# Designing an antibody Fv against a bacterial Dam-replacing domain protein

The target was a bacterial Dam-replacing domain protein, possibly just one domain of it, with the sequence: MLACEKTGRDSPSLRGWTVDVLNAVRRLGKSRFSLQELYESEEDLKALHPQNQNVRAKIRQQLQILRDLGLLDFISPGEYSVRN

The starting Fv, numbered sequentially along each chain, was: VH: DVQLQESGPSLVKPSQTLSLTCSVTGDSVTNQEWSWIRKFPGNRLEYMGFVTPSGNTFYNPSLKSRISITRDTSKNQYYLDLNSVTTEDTATYYCANNRGDYWGQGTLVTVSA VL: DIVLTQSPATLSVTPGNSVSLSCRASQSDYGNYHWYQQKSHESPRLLIKYTSTRMSGIPSRFSGSGSGTDFTLSINSVETEDFGMYFCQQTDESHATFGGGTKLEIK

Predicted starting complex, target first:
Amino acid sequence: MLACEKTGRDSPSLRGWTVDVLNAVRRLGKSRFSLQELYESEEDLKALHPQNQNVRAKIRQQLQILRDLGLLDFISPGEYSVRN
Amino acid sequence: DVQLQESGPSLVKPSQTLSLTCSVTGDSVTNQEWSWIRKFPGNRLEYMGFVTPSGNTFYNPSLKSRISITRDTSKNQYYLDLNSVTTEDTATYYCANNRGDYWGQGTLVTVSA
Amino acid sequence: DIVLTQSPATLSVTPGNSVSLSCRASQSDYGNYHWYQQKSHESPRLLIKYTSTRMSGIPSRFSGSGSGTDFTLSINSVETEDFGMYFCQQTDESHATFGGGTKLEIK
């Protein structure tokens, strides 16, 4: 998988955080979204990464990575748009 | 590939506006976030702000009342305006993409009466 | 605002030896941390992004690590081309902050 780590198995500890957060953004189905809306995926992301103790902080770190990949824009603090 | 080049005056008088241009080649100015950074005498780096692909701007809070970053997509350039300069604004000014992997050569701007 | 304290301010090393450069953040946060090198008469060069991701073209002797408030750039077997300034940087969604730098110089 070009965007996924090596194995292709759906193992929470081996999936990339960046892919999982991107999928969470895509599941919102919106071209513009808030950080609070993305936090609604916290439980799903915990299940995928059970050893992480601060999922919300990790989400915020990963949004910077998605921005650097050109996949979203920052609009204002806590507000984003999906970039195509 | 991507190349950035700063241009503008090397000497500005106190109370005037410092205006710099960054010319971008090898990519569109609308495809990335583009930033300004400056280096003071004594090797201290200060991040000044950036403009997004959508045209939104984010500024260093310490400069917020004095700074403006704009762009011209037809010329593939982006700009720094810094108002009301003092001698403390003497620095080498760099343009860079916000990811930090492409930088201009830097331009020294001296603020002196 | 976050403050990044780099130590030591100057680090003298004999080529071939290994060093670690420290960057300490004033608070634990949600930001990302990066490392730049700047040699005399050159622009900054991004070495490490997101704590530990080495940028393309950066020699494998450079590595980054850290978490919380403590971040480290390690240079294994320093070469003469490595001397110069090293800066850590923290980024959040709207701003970036540089540390004060560490000068790596020949012993």
């Amino acid at each position: 998988m070009l965007a996924c780590e090596k194995t292709g198995r759906d193992s929470p500890s081996l999936r990339g955080w960046t892919v999982d957060v991107l999928n969470a953004v895509r599941r919102l189905g919106k071209s513009r979204f808030s950080l609070q809306e993305l936090y609604e995926s916290e439980e799903d992301l915990k299940a995928l990464h059970p050893q992480n103790q601060n999922v919300r902080a990790k989400i915020r770190q990963q949004l910077q990575i998605l921005r650097d990949l050109g996949l979203l824009d920052f609009i204002s603090p806590g507000e984003y748009s999906v970039r195509n | 590939d991507v190349q950035l080049q700063e241009s503008g005056p090397s000497l500005v008088k106190p109370s005037q506006t410092l205006s710099l241009t960054c010319s971008v080649t090898g990519d569109s100015v609308t495809n990335q976030e583009w930033s300004w950074i400056r280096k003071f005498p004594g090797n201290r780096l200060e991040y000044m702000g950036f403009v997004t692909p959508s045209g939104n701007t984010f500024y260093n809070p310490s400069l917020k009342s004095r700074i403006s970053i704009t762009r011209d997509t037809s010329k593939n350039q982006y700009y720094l305006d810094l108002n009301s300069v003092t001698t403390e604004d003497t620095a080498t000014y760099y343009c860079a993409n916000n990811r930090g992997d492409y930088w201009g050569q830097g331009t020294l701007v001296t603020v002196s009466a | 605002d976050i403050v990044l304290t780099q130590s030591p301010a100057t680090l003298s090393v004999t080529p071939g030896n290994s060093v670690s450069l420290s960057c300490r953040a004033s608070q634990s946060d949600y930001g990302n941390y990066h490392w730049y090198q700047q040699k005399s008469h050159e622009s900054p060069r991004l070495l490490i992004k997101y704590t530990s991701t080495r940028m393309s073209g950066i020699p494998s002797r450079f590595s980054g690590s850290g978490s919380g408030t403590d971040f480290t750039l390690s240079i294994n077997s320093v070469e003469t081309e490595d001397f110069g300034m090293y800066f850590c940087q923290q980024t959040d969604e709207s701003h970036a902050t540089f540390g004060g730098g560490t000068k790596l110089e020949i012993k």

All structures here were modeled, and every statement about binding is a prediction drawn from the modeled interface, not a measurement.

## Round 1: light-chain Y50F and E93K

Light-chain Y50F and E93K together sent computed binding sharply down, so the starting Fv remained the working design. In CDR-L2, Tyr50 had rested against the target's Ile65 and Asp68 and hydrogen-bonded to Asp68. In CDR-L3, Glu93 had lain against target Phe74 and Tyr80, hydrogen-bonding to Tyr80 and the Gly78 backbone. The variant could not be placed reliably. Removing the tyrosine hydroxyl or trading an acceptor for a positively charged donor could each have been responsible.

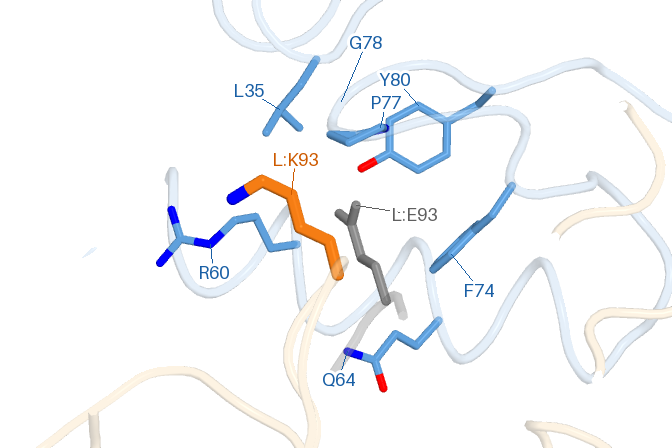
Light-chain E93K is shown near target Phe74, Gly78 and Tyr80, with the old side chain in gray, the new one in orange and target residues in blue. The close-ups each come from a single predicted structure, whose polar contacts are dashed; the text goes by what most predictions agree on, which may be fewer bonds.

## Round 2: heavy-chain T52M and light-chain N32H

The calculation strongly disfavored heavy-chain T52M with light-chain N32H, and both were dropped. Thr52 in CDR-H2 had only grazed target Phe74, whereas Asn32 in CDR-L1 had nestled against target Gln61 and Gln64, hydrogen-bonding to both. No dependable binding mode emerged. A histidine ring might have fitted poorly between the glutamines, but the methionine was not tested separately.

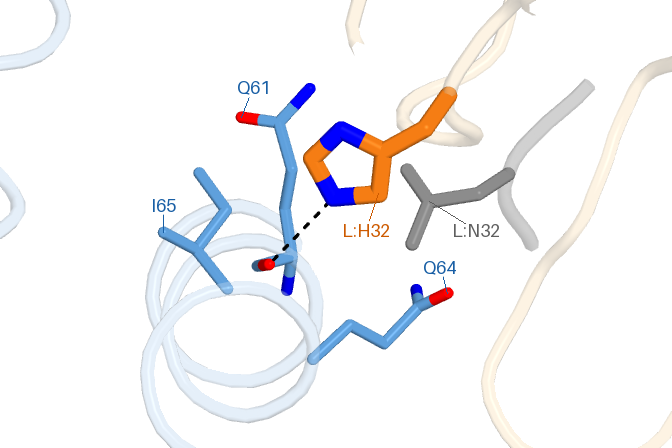
Light-chain N32H is shown with target Gln61, Gln64 and Ile65.

## Round 3: light-chain Y30E and Y50E

Light-chain Y30E and Y50E underperformed badly in silico and were discarded. Tyr30 in CDR-L1 had leaned on target Ala57 and Arg60, and Tyr50 on Ile65 and Asp68. With the variant's position uncertain, I could only suspect that a carboxylate at 50 was repelled by Asp68, besides giving up the ring's contacts.

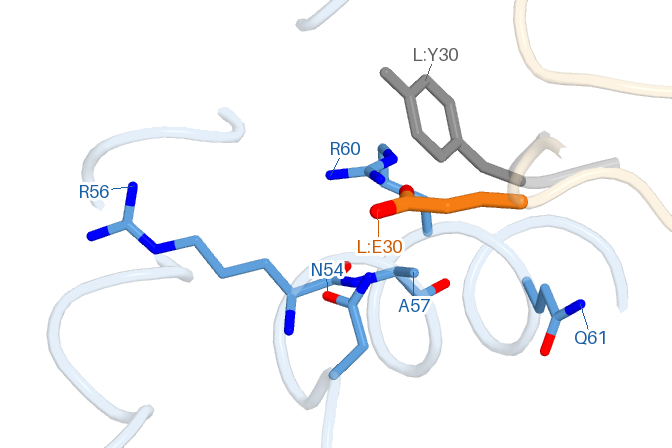
Light-chain Y30E is shown near target Ala57 and Arg60, with the variant laid onto the earlier design's pose.

## Round 4: heavy-chain F50E

Computed binding went down with heavy-chain F50E, and the phenylalanine stayed. Neither side chain at this CDR-H2 position touched the target consistently. However, heavy-chain Glu33, the salt-bridge partner of target Arg67, now sat near the like-charged target Asp73. The effect was probably indirect, with the added acid disturbing its neighbors.

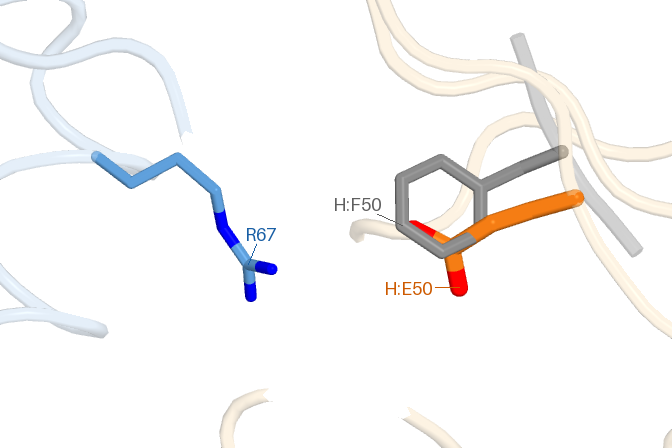
Heavy-chain F50E is shown with target Arg67.

## Round 5: heavy-chain S54A and F58N, light-chain K49T

Heavy-chain S54A and F58N, combined with light-chain K49T, were disfavored by the calculation and not kept. Phe58 in CDR-H2 had covered target Phe74 and Ser76, but Asn58 merely brushed Pro77. The framework residue Lys49 had formed a salt bridge with target Asp68, which threonine could not replace. Ala54's faint contact with target Ile75 and a new hydrogen bond from the light-chain Tyr30 backbone to Gln61 apparently did not compensate.

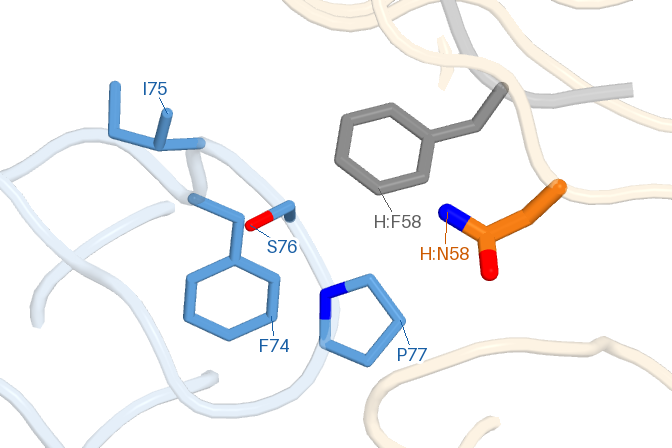
Heavy-chain F58N is shown with target Phe74, Ile75, Ser76 and Pro77.

## Round 6: heavy-chain S54D and R99N, light-chain Y50G

With heavy-chain S54D and R99N and light-chain Y50G, computed binding fell steeply, leaving the working design unchanged. Ser54 had made no lasting contact, but Arg99 in CDR-H3 and Tyr50 had both pressed against target Asp68. The model found no trustworthy placement, plausibly because that aspartate lost two partners at once.

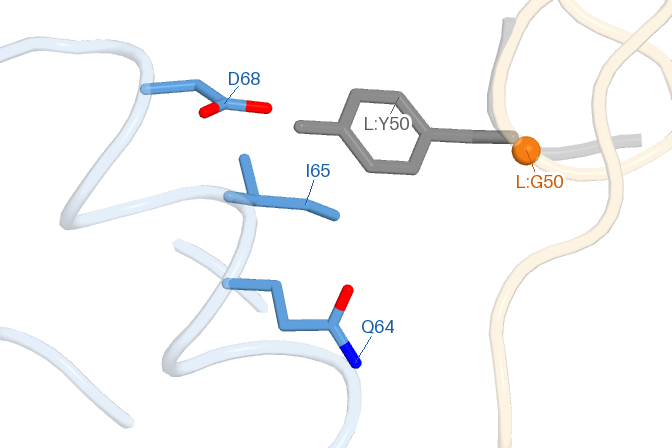
Light-chain Y50G is shown near target Gln64, Ile65 and Asp68, with the variant laid onto the earlier design's pose.

## Round 7: heavy-chain T30D

Heavy-chain T30D left computed binding essentially level and was not adopted. Neither threonine nor aspartate at this CDR-H1 position engaged the target steadily, so the added charge presumably had little to attract or repel.

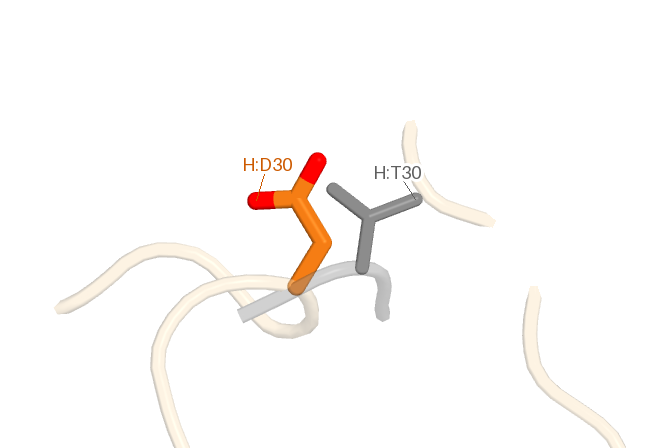
Heavy-chain T30D is shown, with no target residue close enough to be drawn.

## Round 8: light-chain T91S and H95Y

Light-chain T91S and H95Y, both in CDR-L3, performed about like the working design in silico and were not carried forward. Thr91 had hydrogen-bonded to target Gln64 through both backbone and side chain. Serine kept the side-chain bond, suggesting that a small hydroxyl-bearing residue sufficed. Position 95 had no regular target contact before or after.

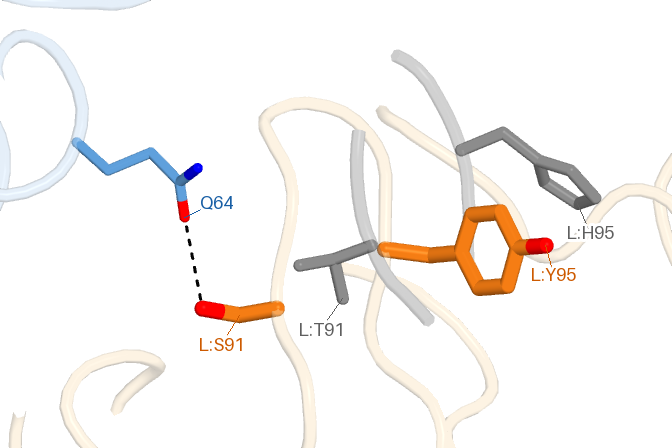
Light-chain T91S and H95Y are shown with target Gln64.

## Round 9: heavy-chain T52N

Heavy-chain T52N raised computed binding and gave a new working design. Where threonine had only skimmed target Phe74, asparagine hydrogen-bonded to its backbone. An amide reaches farther than threonine's hydroxyl and is well suited to the exposed backbone of a strand. Heavy-chain Phe50 and light-chain Ser94 also closed against Phe74, and the light-chain Glu93 backbone gained a hydrogen bond to target Arg67. One polar anchor seemed to have settled the surrounding loops.

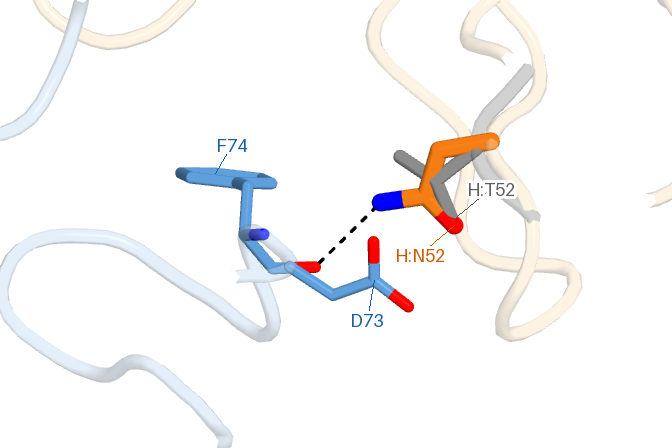
Heavy-chain T52N is shown with target Asp73 and Phe74.

## Round 10: heavy-chain P53L and light-chain N32S

Heavy-chain P53L with light-chain N32S underperformed the new working design in silico, and neither was retained. Leu53 in CDR-H2 kept proline's contacts with target Asp73 and Arg83. Ser32 still hydrogen-bonded to target Gln64 but lost the bond to Gln61 and the close fit against both, perhaps being too short to span them. Heavy-chain Asn31 also lost its backbone bond to Arg83, and heavy-chain Phe50 left Phe74 as Phe58 moved in.

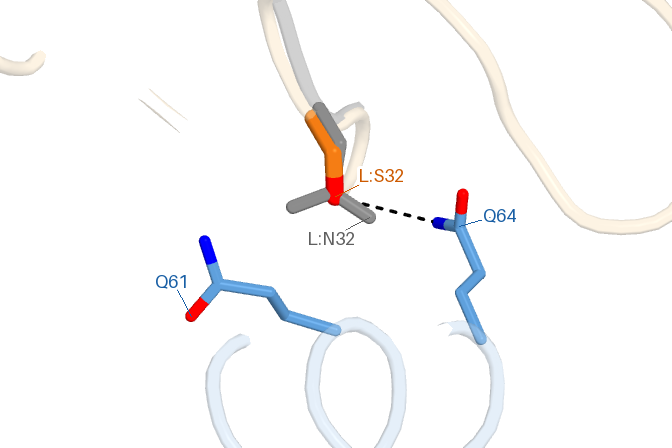
Light-chain N32S is shown with target Gln61 and Gln64.

## Round 11: heavy-chain E33D

The calculation heavily disfavored heavy-chain E33D in CDR-H1, so glutamate stayed. The salt bridge to target Arg67 survived, but the Fv shifted. In the heavy chain, Phe50 lost target Phe74, Pro53 lost Arg83, and Ser54 lost a hydrogen bond to Asp73, although Asn56 and Phe58 gained contacts with Ile75 and Ser76. The shorter acid probably reached Arg67 only by pulling its neighbors out of register.

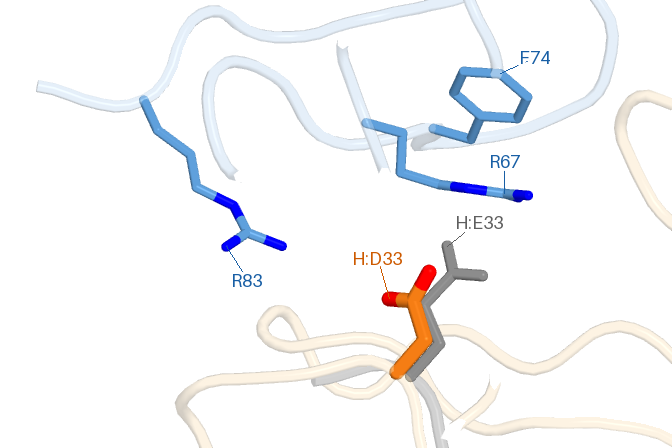
Heavy-chain E33D is shown with target Arg67, Phe74 and Arg83.

## Round 12: heavy-chain N31Y, light-chain N32Q and D92T

Computed binding dropped a long way with heavy-chain N31Y and light-chain N32Q and D92T, and all were set aside. Tyr31 preserved the backbone hydrogen bond to target Arg83. Gln32 still lay against target Gln61 and Gln64 but bonded to neither, as though the longer amide were misaligned. The backbone at 92 switched partners from Gln64 to Arg67, while light-chain Glu93 lost its hold on target Pro77 and Gly78. No single swap could be blamed.

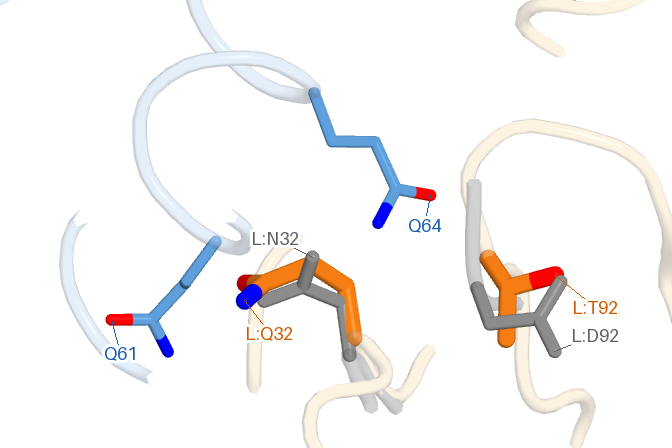
Light-chain N32Q and D92T are shown with target Gln61 and Gln64, with the old binder laid onto the new pose.

## Round 13: heavy-chain E33N and P53G

Heavy-chain E33N and P53G lowered computed binding and were not taken up. Neutral Asn33 gave up the salt bridge and only lightly touched target Arg67 and Asp73. Gly53, lacking a side chain, kept just a trace of proline's contact with Asp73 and Arg83. Light-chain Glu93 again let go of Pro77 and Gly78. The lost charge and lost bulk may both have contributed.

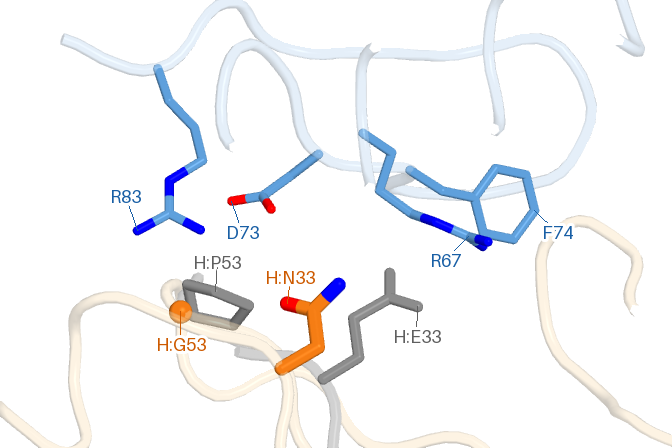
Heavy-chain E33N and P53G are shown with target Arg67, Asp73, Phe74 and Arg83.

## Round 14: light-chain T91L

On its own, light-chain T91L underperformed by a wide margin in silico and was dropped. Threonine had hydrogen-bonded to target Gln64, and with leucine no convincing complex formed. Since serine had been tolerated, the likely trouble was a larger, nonpolar side chain where a small hydroxyl had fitted.

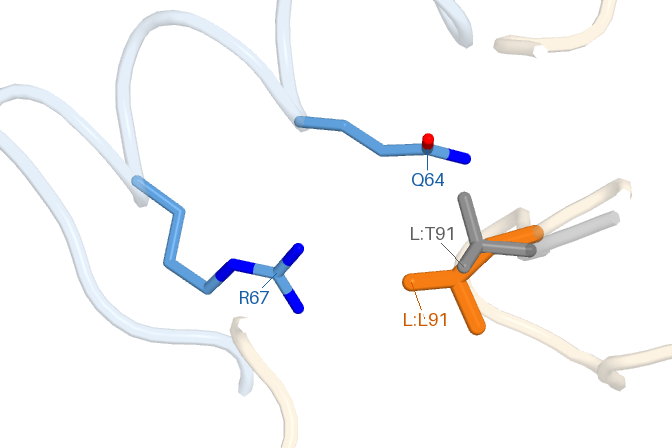
Light-chain T91L is shown with target Gln64 and Arg67.

## Round 15: heavy-chain P53R and N56R

The calculation favored heavy-chain P53R with N56R, and both entered the working design. Arg53 formed a salt bridge with target Asp73, which proline, leucine and glycine could not offer, while lying against the like-charged Arg83. Arg56 rested on target Ile75, as asparagine had. The Fv shifted, costing the heavy-chain contacts of Asn31 with Arg83, Phe50 with Phe74 and Ser54 with Asp73, and bringing Glu33 near target Asp68 and Asp73. The new salt bridge plausibly outweighed these costs, though the swaps were never separated.

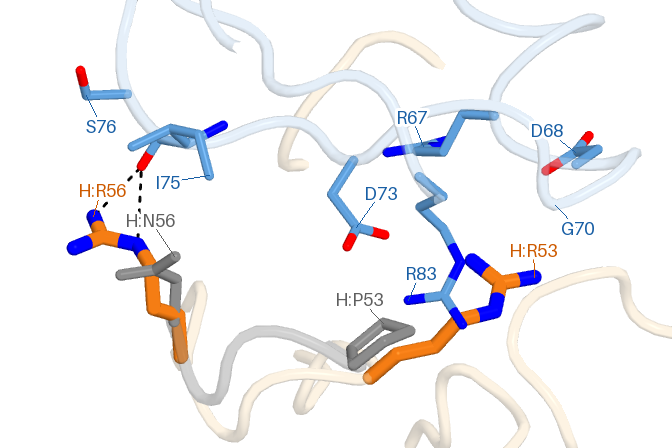
Heavy-chain P53R and N56R are shown with target Asp73, Ile75 and Arg83.

## Round 16: heavy-chain T57A and G100R, light-chain Y30D

Computed binding went up with heavy-chain T57A and G100R and light-chain Y30D, and all three were carried forward. Neither heavy-chain position had a persistent target contact before or after. Asp30 stayed against target Ala57 and Arg60, replaced tyrosine's hydrogen bond to Arg60 with a salt bridge, and added a backbone bond to Gln61. As the Fv shifted, heavy-chain Phe50 regained Phe74 and Glu33 moved clear of the target's aspartates.

The salt bridge was the most visible explanation, although the other swaps may have helped indirectly. It also suggested that round 3 had suffered more from Y50E than from an acid at 30.

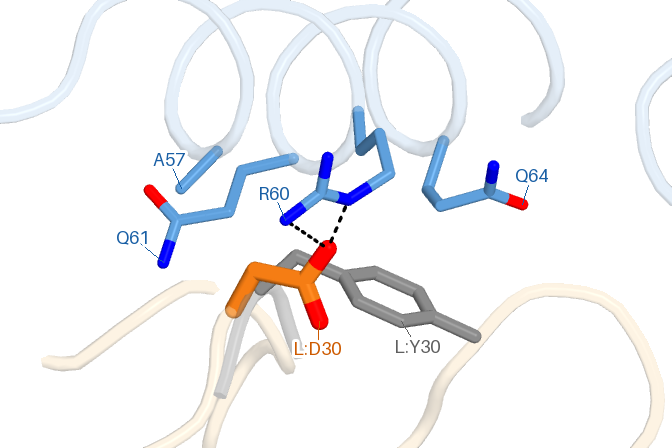
Light-chain Y30D is shown with target Ala57, Arg60, Gln61 and Gln64.

## Round 17: heavy-chain F58P, light-chain Y50D and E93M

Heavy-chain F58P with light-chain Y50D and E93M was strongly disfavored by the calculation, and the working design stood. No credible docking arrangement was found. Proline removed the ring against target Phe74 and Ser76, aspartate put a negative charge where Tyr50 had met Asp68, and methionine could not reproduce Glu93's hydrogen bonds to Gly78 and Tyr80. Any of these might have been enough.

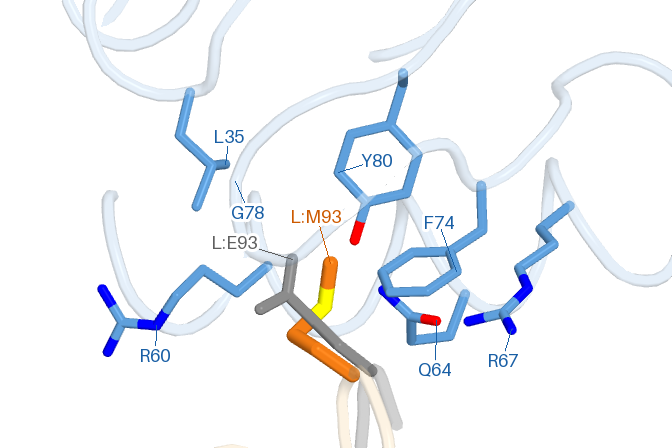
Light-chain E93M is shown near target Phe74, Gly78 and Tyr80, with the variant laid onto the earlier design's pose.

## The final design

The best design came from round 16 and carried heavy-chain T52N, P53R, N56R, T57A and G100R with light-chain Y30D. It far outperformed the starting Fv in silico, with a confidently modeled interface.

Its sequence was: VH: DVQLQESGPSLVKPSQTLSLTCSVTGDSVTNQEWSWIRKFPGNRLEYMGFVNRSGRAFYNPSLKSRISITRDTSKNQYYLDLNSVTTEDTATYYCANNRRDYWGQGTLVTVSA VL: DIVLTQSPATLSVTPGNSVSLSCRASQSDDGNYHWYQQKSHESPRLLIKYTSTRMSGIPSRFSGSGSGTDFTLSINSVETEDFGMYFCQQTDESHATFGGGTKLEIK

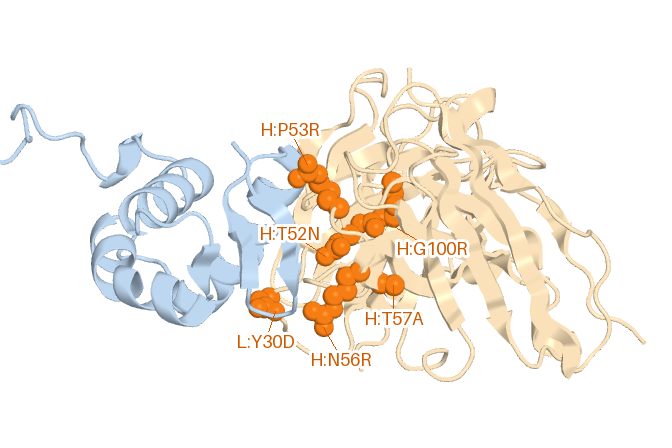
The whole final complex is shown with the target in pale blue, the binder in pale orange and the side chains that differ from the start as orange spheres.

## What the predictions favored for this target

Along the target's helical surface, the predictions favored matched charges and well-sized polar groups: light-chain Asp30 against Arg60, light-chain Asn32 at Gln61, and heavy-chain Glu33 against Arg67. Target Asp68 was held by heavy-chain Arg99 and light-chain Tyr50, whose ring also covered Ile65. Light-chain position 91 appeared to need a small hydroxyl-bearing residue.

Along the strands and their connecting loop, the predictions favored heavy-chain Asn52 bonding to the backbone of Phe74 and Ile75, and heavy-chain Arg53 pairing with Asp73. The rings of heavy-chain Phe50 and Phe58 flanked Phe74, while light-chain Glu93 hydrogen-bonded to Gly78 and Tyr80.

The clearest things to avoid, each tested alone, were a shorter acid at heavy-chain 33, glutamate at heavy-chain 50 and leucine at light-chain 91. Every variant replacing light-chain Tyr50, Asn32 or Glu93, or heavy-chain Phe58, also lowered computed binding, though always alongside other swaps. Overall, the predictions favored preserving that network and adding complementary polar contacts around it.